Client: My target is a lipocalin-like domain-containing protein from Gammaproteobacteria, and the binder is a nanobody. Lipocalins are typically small beta-barrel proteins, many of which carry greasy molecules.
Target sequence: MSEKIDDFRFVHVSNTYSQNAEGQLVSQVNMKSETDMAVYGEVWSTLTFLQNYETPDAESGEVSFAGEAFHSDGTKTIGFQKGTWKKAGNHVWELEMVGKDSREGDLKTVSRISLETLIWEGSVFRL
Starting nanobody: QVQLQESGGGLVQAGGSLRLSCAASGSISSGNIVGWYRQAPGKQREFVAISIGSITLYAGSVKGRFTISRDNAKNTVYLQMNSLEPEDTAVYYCNVIRSFKEYWGQGTQVTVSA

Backbone model:
């Protein structure tokens, strides 16, 4: 089993929408930690989803993460991840991502986000 | 449930090449994280290569020499290992994440002689 670094539960803050040069819908979903994470403390982040105009009901697509963790000692961590989303229910999506952060190094995450609850939750594992 | 079976390991001289295969018993998609890890005697397991969607990620020690690929129609993941060095000697494990569960193969031994 891969070593688990932390579990997380993020609450929704806001969304921003745009269209990129390839004509895809760019959905930026801003999320923050509901309560401080054990390893990361308070986290503010953006999930970016890319969706094709021609296939609004696609079963899967690309997602990325960019985020910033604020630790109680005043230090910060910056992280980036990329991966995939897939449908897992009525406006529920499962995400799988790989990436890194400036504190823990290389990592992978598995998570779920729901429009019904406005919660993004999952687990962070060391690579 | 997914079962993983590695093959293609063996003994090879330094500078040589091997191709590892990992057959999965269940469906895997391009959106699932798949990867190769390795563990040398007395060392912790370390990641070697990871693939998800269009993204590939390599450990620094193997970048430029190893290539991960997959054939999703065959539910198979590959690791092409070129320019092998004695330090690459290890048991190589296939790894798949699917539906919030992590699956590991039993491993295949790669031994690189000087």
């Amino acid at each position: 089993m891969s070593e688990k670094i932390d579990d997380f539960r993020f609450v929704h803050v806001s969304n921003t929408y745009s269209q990129n040069a390839e004509g895809q819908l760019v959905s930026q979903v801003n999320m923050k930690s509901e309560t401080d994470m054990a390893v990361y403390g308070e986290v503010w982040s953006t999930l970016t989803f890319l969706q094709n105009y021609e296939t609004p009901d696609a079963e899967s697509g690309e997602v990325s993460f960019a985020g910033e963790a604020f630790h109680s000692d005043g230090t910060k961590t910056i992280g980036f991840q990329k991966g995939t989303w897939k449908k897992a229910g009525n406006h529920v999506w499962e995400l799988e991502m790989v990436g890194k952060d400036s504190r823990e190094g290389d990592l992978k995450t598995v998570s779920r986000i729901s429009l019904e609850t406005l919660i993004w939750e999952g687990s962070v594992f060391r690579l | 449930q997914v079962q993983l079976q590695e093959s293609g390991g063996g003994l090879v001289q330094a500078g040589g090449s091997l191709r590892l295969s990992c057959a999965a018993s269940g469906s895997i998609s391009s959106g699932n994280i798949v990867g190769w890890y390795r563990q040398a005697p007395g060392k912790q397991r370390e990641f070697v290569a990871i693939s998800i969607g269009s993204i590939t990620l390599y450990a620094g020690s193997v970048k430029g020499r190893f290539t991960i690929s997959r054939d999703n129609a065959k539910n198979t993941v590959y690791l092409q290992m070129n320019s092998l060095e004695p330090e690459d000697t290890a048991v190589y494990y296939c790894n798949v994440i699917r539906s919030f569960k992590e699956y590991w193969g039993q491993g295949t031994q790669v031994t690189v002689s000087a």
What does the binding site look like?

Consultant: It is mostly a strand surface with mixed chemistry. The target offers acidic residues (E62, E94, E96, D106), basic ones (K82, K86, K108, R112) and greasy ones (V98, V110, F125, L127), with M1 and S2 at the edge. In the starting model, binder CDR1 lies near T84 and E96, CDR2 near K82, V98 and L127, and CDR3 near K108, V110 and S2. Structures and binding verdicts alike are computed, each verdict being a prediction based on how the modelled interface scores; nothing here is measured.

Client: The first mutant carries N32H in CDR1 and F100S in CDR3. Would you be able to tell me whether this pair damages the interface between binder and target?

Consultant: Yes, binding likely suffers, and badly. In the parent sequence, binder N32 hydrogen-bonds to target E96, while F100 packs against E94, V110, S111 and R112. The mutant has no reliable modelled placement, so its new contacts can't be read. Serine is small and polar, so it probably covers V110 poorly, but the pair doesn't show which substitution does the harm. The parent stays.

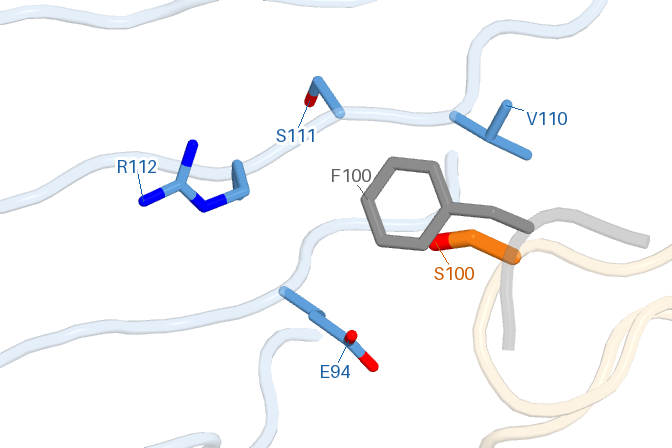
Close-up of F100S, with the old side chain gray, the new one orange and target residues E94, V110, S111 and R112 in blue. Throughout, dashed lines are the polar contacts of just the one model drawn; only those that persist from model to model count as bonds in the text.

Client: The next mutant has N32H alone. Does it make the binder stick better to the target?

Consultant: No, it is predicted to make binding worse, though the drop is smaller than for the pair. The hydrogen bond from N32 to target E96 disappears, and H32 only grazes K86 and E96. Histidine is polar too, so polarity alone doesn't seem to be enough here; losing that bond is the likely cost. The parent is unchanged.

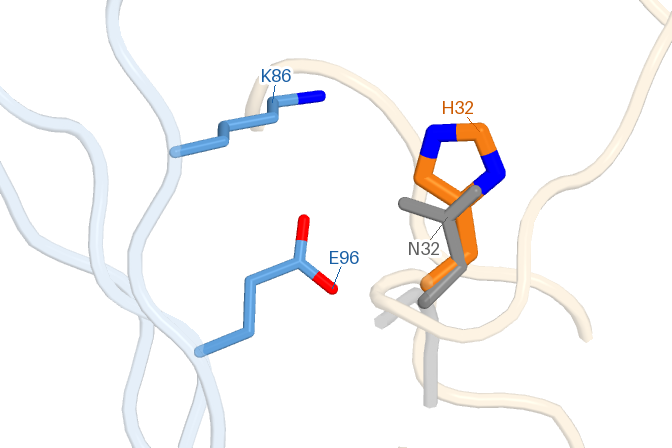
Close-up of N32H with target residues K86 and E96.

Client: Now G31V in CDR1 with F100I in CDR3. Does the pair improve binding to the target?

Consultant: No, it's predicted to be roughly neutral. V31 keeps the backbone hydrogen bond to target T84 and adds side-chain packing there. I100 still packs on E94 and V110 but gives up S111 and R112. Elsewhere, I97 gains contact with E96, while N32 loses its hydrogen bond to E96 and E102 loses packing on S2. Gains and losses may simply offset each other. The parent stays as it was.

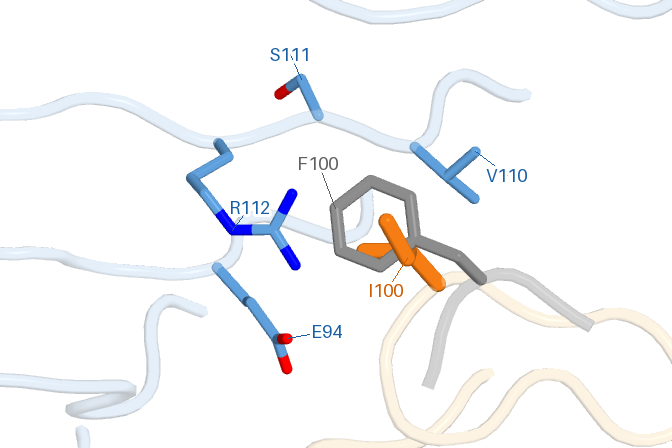
Close-up of F100I with target residues E94, V110, S111 and R112.

Client: Next, G31A with I97F, the latter in CDR3. In the computational model, does this pair tighten or loosen the complex?

Consultant: It tightens the complex, by prediction. A31 keeps the backbone hydrogen bond to T84 and now touches K86. I97 packs on target K108 and V110; F97 holds both and reaches F125 as well. A larger aromatic side chain plausibly suits that greasy patch, though the two substitutions aren't separated. Both are carried into the new parent sequence.

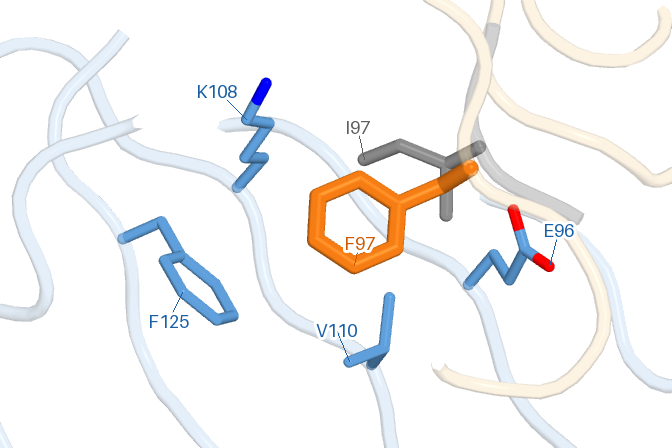
Close-up of I97F with target residues E96, K108, V110 and F125.

Client: On that parent, take F100L alone. Does it impair binding to the target?

Consultant: No, it is expected to improve binding. L100 keeps the packing on target V110, S111 and R112 but drops E94, and binder I33 loses its contact with V98. The contact list therefore shows only losses and doesn't explain the gain. What it does show is that a greasy side chain without a ring is accepted here. F100L joins the parent sequence.

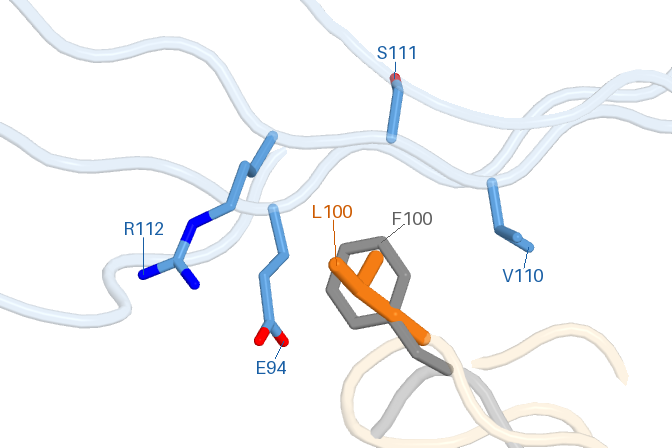
Close-up of F100L with target residues E94, V110, S111 and R112.

Client: Then A31Q in CDR1 with I50V in CDR2. Does this variant show enhanced affinity over the parent sequence?

Consultant: No, its predicted affinity is comparable. A31 touches T84 and K86; Q31 keeps both, along with the backbone hydrogen bond to T84, and adds packing and a hydrogen bond to target S60. V50 keeps I50's contact with L127 and adds V98. I33 regains V98, and I52 packs on G83. So several extra contacts bring no predicted gain, and the model doesn't say why. The parent stays.

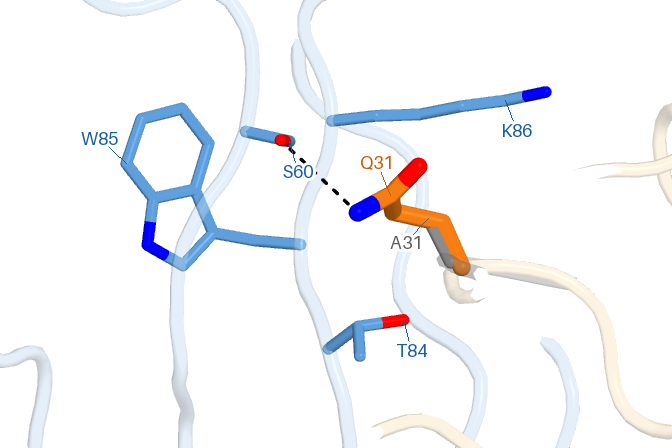
Close-up of A31Q with target residues S60, T84, W85 and K86.

Client: What about N32K with L57F, in CDR1 and CDR2? Would you be able to tell me whether they damage the interface?

Consultant: Yes, binding likely suffers heavily. In the parent, N32 hydrogen-bonds to target E96 and L57 packs on V98. The mutant has no dependable pose, so neither new side chain can be assessed. Lysine's charge is opposite to that of E96, yet that attraction evidently isn't enough to save this pair. Which substitution costs more is unresolved, and the parent is kept.

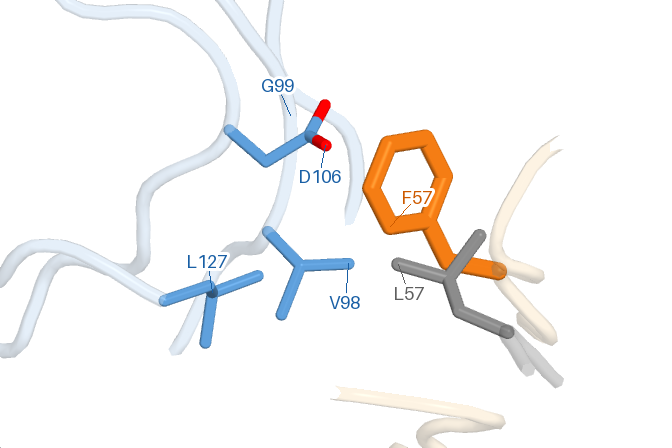
Close-up of L57F with target residues V98, G99, D106 and L127.

Client: Now A31T with I52V, in CDR1 and CDR2. Does the pair make the binder stick better to the target?

Consultant: Yes, it is predicted to improve binding. T31 keeps everything A31 had: the backbone hydrogen bond to T84 and the packing on T84 and K86. V52 retains I52's contacts with T84, E96 and V98 and adds G83. Around them, I33 and I50 each gain V98, and W104 gains S2. The slightly smaller V52 may let the neighbouring side chains settle better, but the pair can't be split. Both substitutions enter the parent.

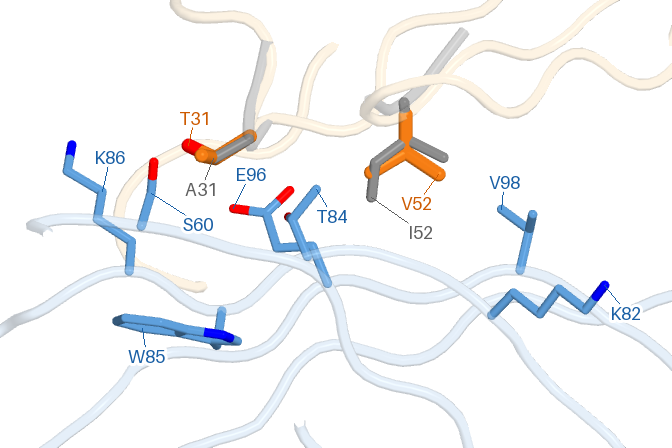
Close-up of I52V and A31T with target residues S60, K82, T84, W85, K86, E96 and V98.

Client: Next is V52I, which restores the original residue, together with G53E beside it in CDR2. Does that improve binding to the target?

Consultant: No, it makes predicted binding worse. I52 keeps T84, E96 and V98 but loses G83, and I50 loses V98. G53 hardly meets the target, whereas E53 packs on T84. That new contact doesn't make up for the rest. The lost packing on target G83 and V98 may contribute, but blame can't be divided between the two substitutions. The parent stands.

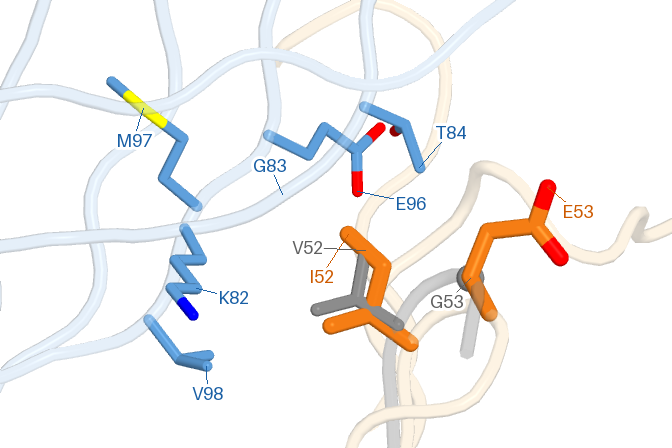
Close-up of V52I and G53E with target residues K82, G83, T84, E96, M97 and V98.

Client: Staying in CDR2, take I55V with L57K. In the model, does the pair tighten or loosen the complex?

Consultant: It tightens the complex, by prediction. V55 keeps I55's packing on target K82. K57 keeps L57's packing on V98 and adds a salt bridge to D106, while W104 loses its contact with S2. Pairing a positive side chain with acidic D106 is the likeliest source of the gain, although I55V hasn't been tested alone. Both are carried forward.

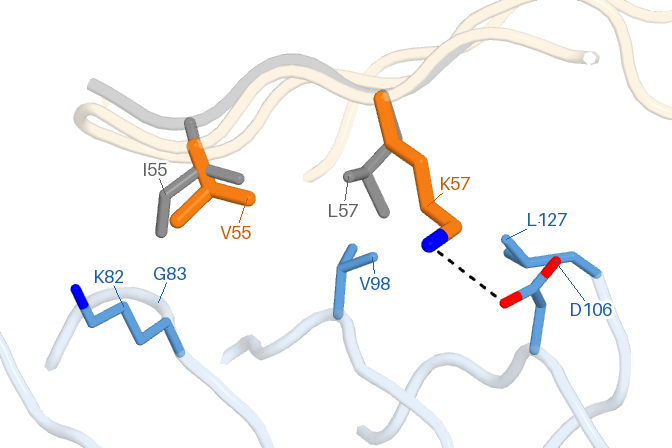
Close-up of L57K and I55V with target residues K82, G83, V98, D106 and L127.

Client: K57R keeps the positive charge. On its own, does it impair binding to the target?

Consultant: No; binding is predicted to stay intact. R57 keeps the salt bridge to target D106 but gives up K57's packing on V98. Since the verdict barely moves, the positive charge seems to matter more than the choice between lysine and arginine. The parent keeps K57.

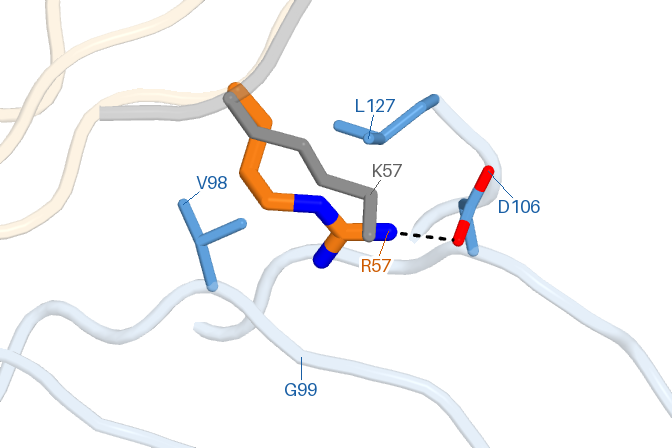
Close-up of K57R with target residues V98, G99, D106 and L127.

Client: Now L100A with E102W, both in CDR3. Does this variant show enhanced affinity over the parent sequence?

Consultant: No, its predicted affinity is greatly diminished. L100 packs on target E94, V110 and S111. E102 does more: it packs on M1 and S2, hydrogen-bonds to S2, including its backbone, and forms a salt bridge with K108. Tryptophan has no negative charge to offer K108, and alanine is much smaller than leucine. Either could hurt, but no trustworthy pose shows which does. The parent remains.

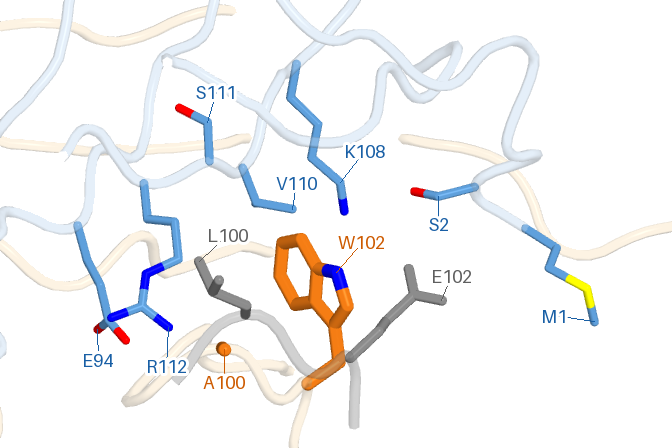
Close-up of E102W and L100A with target residues M1, S2, E94, K108, V110, S111 and R112.

Client: Then N95E with F97Q, again in CDR3. Would you be able to tell me whether the pair damages the interface?

Consultant: Yes, binding likely suffers severely. N95 hydrogen-bonds to target K108, and F97 packs on K108, V110 and F125. The model can't place the mutant with confidence. Glutamine is polar, so it is probably a poor replacement for phenylalanine against V110 and F125, but N95E may share the blame. The parent is retained.

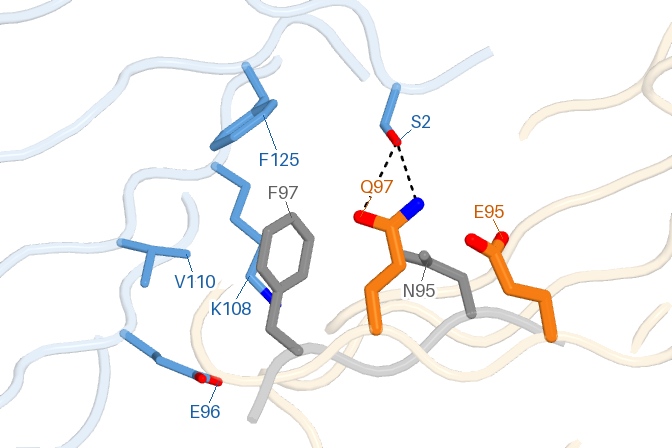
Close-up of F97Q and N95E with target residues S2, E96, K108, V110 and F125.

Client: N95Y changes that first position alone. Does it make the binder stick better to the target?

Consultant: No, it is predicted to make binding much worse. N95's hydrogen bond to K108 is the contact at stake, and again the mutant has no settled pose. Tyrosine is far bulkier than asparagine, so crowding is a reasonable suspicion, not something the model shows. With only one substitution, the loss belongs to N95Y. The parent is unchanged.

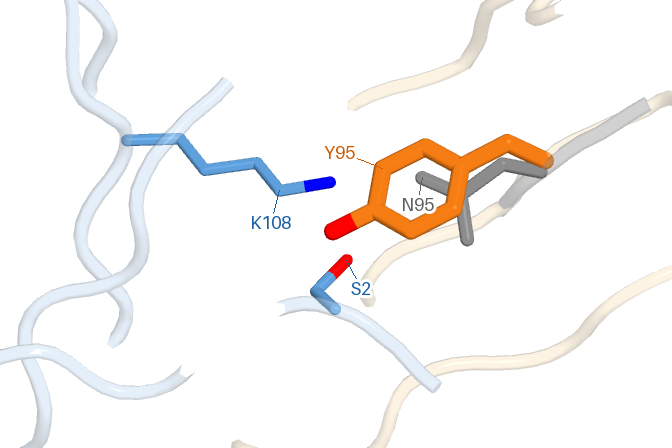
Close-up of N95Y, with the variant laid onto the earlier design's pose, and target residues S2 and K108.

Client: Next, K57R returns alongside F97D. Does the pair improve binding to the target?

Consultant: No, it makes predicted binding far worse. R57 keeps the salt bridge to D106, and its side chain adds a hydrogen bond to the backbone of target L127. D97, however, is left with only a slight touch on K108, losing V110 and F125. Y37 also loses its hydrogen bond to K108, and L100 loses E94. K57R alone is neutral, so F97D is the likely culprit: a charged side chain suits that greasy patch badly. The parent stays.

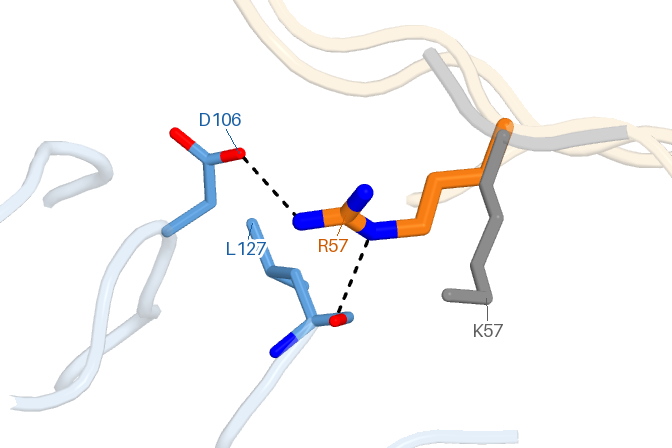
Close-up of K57R, with the old binder laid onto the new pose, and target residues D106 and L127.

Client: Back in CDR2, consider G53I with S54G. In the model, do they tighten or loosen the complex?

Consultant: They loosen the complex considerably, by prediction. G53 and S54 have only faint contact with target T84 and E62. I53 packs on both, while G54 has no steady contact. I33, V55 and K57 pick up M97, V98 and G99 respectively, but V52 loses E96. More contacts appear than vanish, so the contacts don't explain the drop. The parent is kept.

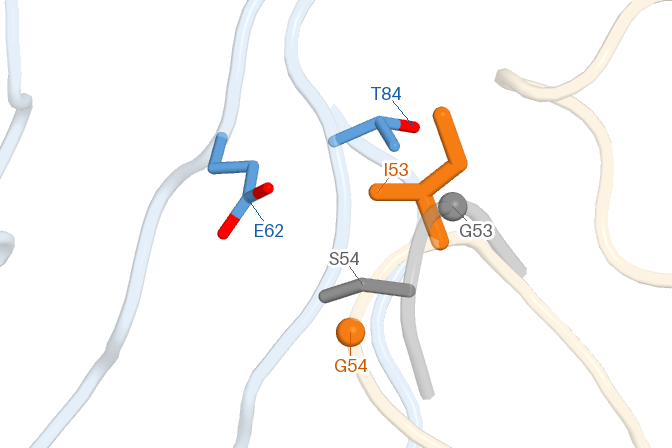
Close-up of G53I and S54G with target residues E62 and T84.

Client: Now I33L in CDR1 with L100M in CDR3. Does the pair impair binding to the target?

Consultant: No; binding is predicted to be left about where it was. L33 keeps the backbone hydrogen bond and the packing on target E96 but loses V98, which V55 picks up. M100 holds V110 and S111 and lets go of E94. Both swaps exchange one greasy side chain for another, which probably explains the small effect. The parent stays.

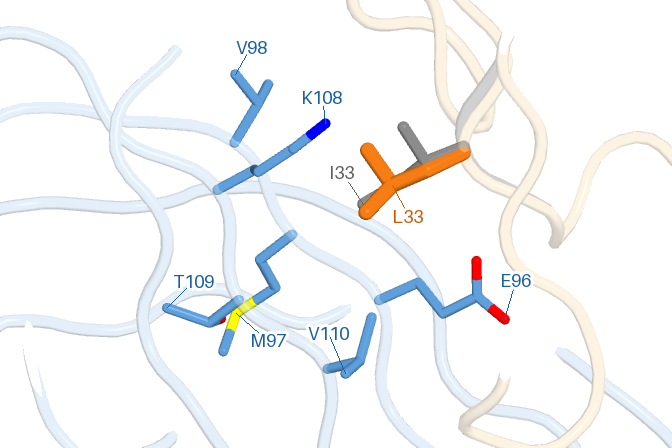
Close-up of I33L with target residues E96, M97, V98, K108, T109 and V110.

Client: And N32H with V52F? Does this variant show enhanced affinity over the parent sequence?

Consultant: No, its predicted affinity is much diminished. N32 hydrogen-bonds to target E96, and V52 packs on G83, T84, E96 and V98. The mutant has no confident placement. N32H is already unfavourable alone in the starting design, and bulky V52F may add to the harm, but its share isn't isolated. The parent sequence is kept.

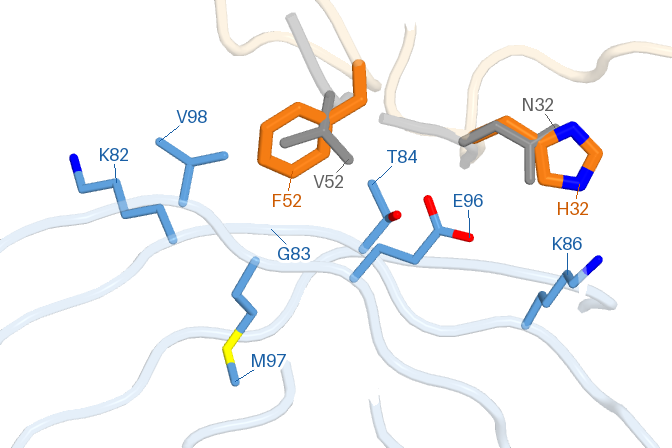
Close-up of V52F and N32H with target residues K82, G83, T84, K86, E96, M97 and V98.

Client: Which design stands as the overall best?

Consultant: The one carrying G31T, I52V, I55V, L57K, I97F and F100L, which is predicted to bind far better than the starting nanobody.
Final nanobody: QVQLQESGGGLVQAGGSLRLSCAASGSISSTNIVGWYRQAPGKQREFVAISVGSVTKYAGSVKGRFTISRDNAKNTVYLQMNSLEPEDTAVYYCNVFRSLKEYWGQGTQVTVSA

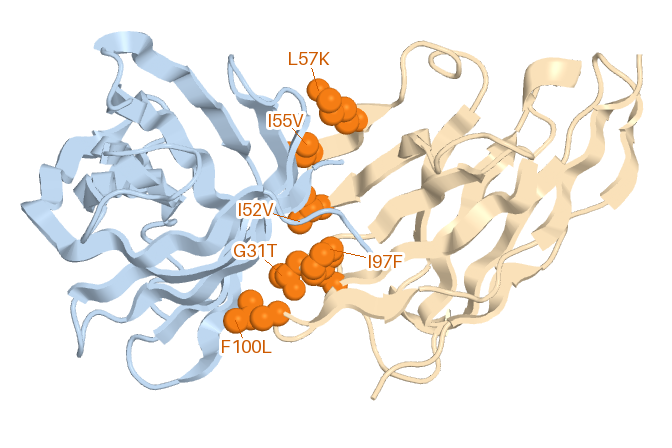
The whole final complex, with the target pale blue, the binder pale orange and the side chains that differ from the start shown as orange spheres.

Client: So what does this target want from a binder?

Consultant: The predictions favor a greasy centre framed by well-placed polar and charged contacts. In CDR3, position 97 favors phenylalanine against V110 and F125; polar or charged replacements appear only in failing mutants. Position 100 favors leucine, and other greasy residues look tolerable, whereas serine and alanine occur only in failing pairs. N95 is best kept, since tyrosine alone is costly. E102, which meets K108 and S2, also looks worth keeping, though its only replacement is tested in a pair.

In CDR1, N32 suits E96, and histidine alone weakens the prediction. Position 31 tolerates several side chains while its backbone bonds to T84, and threonine is in the best design. Position 33 appears to accept isoleucine or leucine.

In CDR2, position 57 favors a positive charge facing D106. Valine at 52 is the safest choice, with larger residues appearing only in losing pairs. Leaving G53 and S54 alone also looks prudent, though no single substitution tests either. Above all, a longer contact list is no guarantee of a better prediction.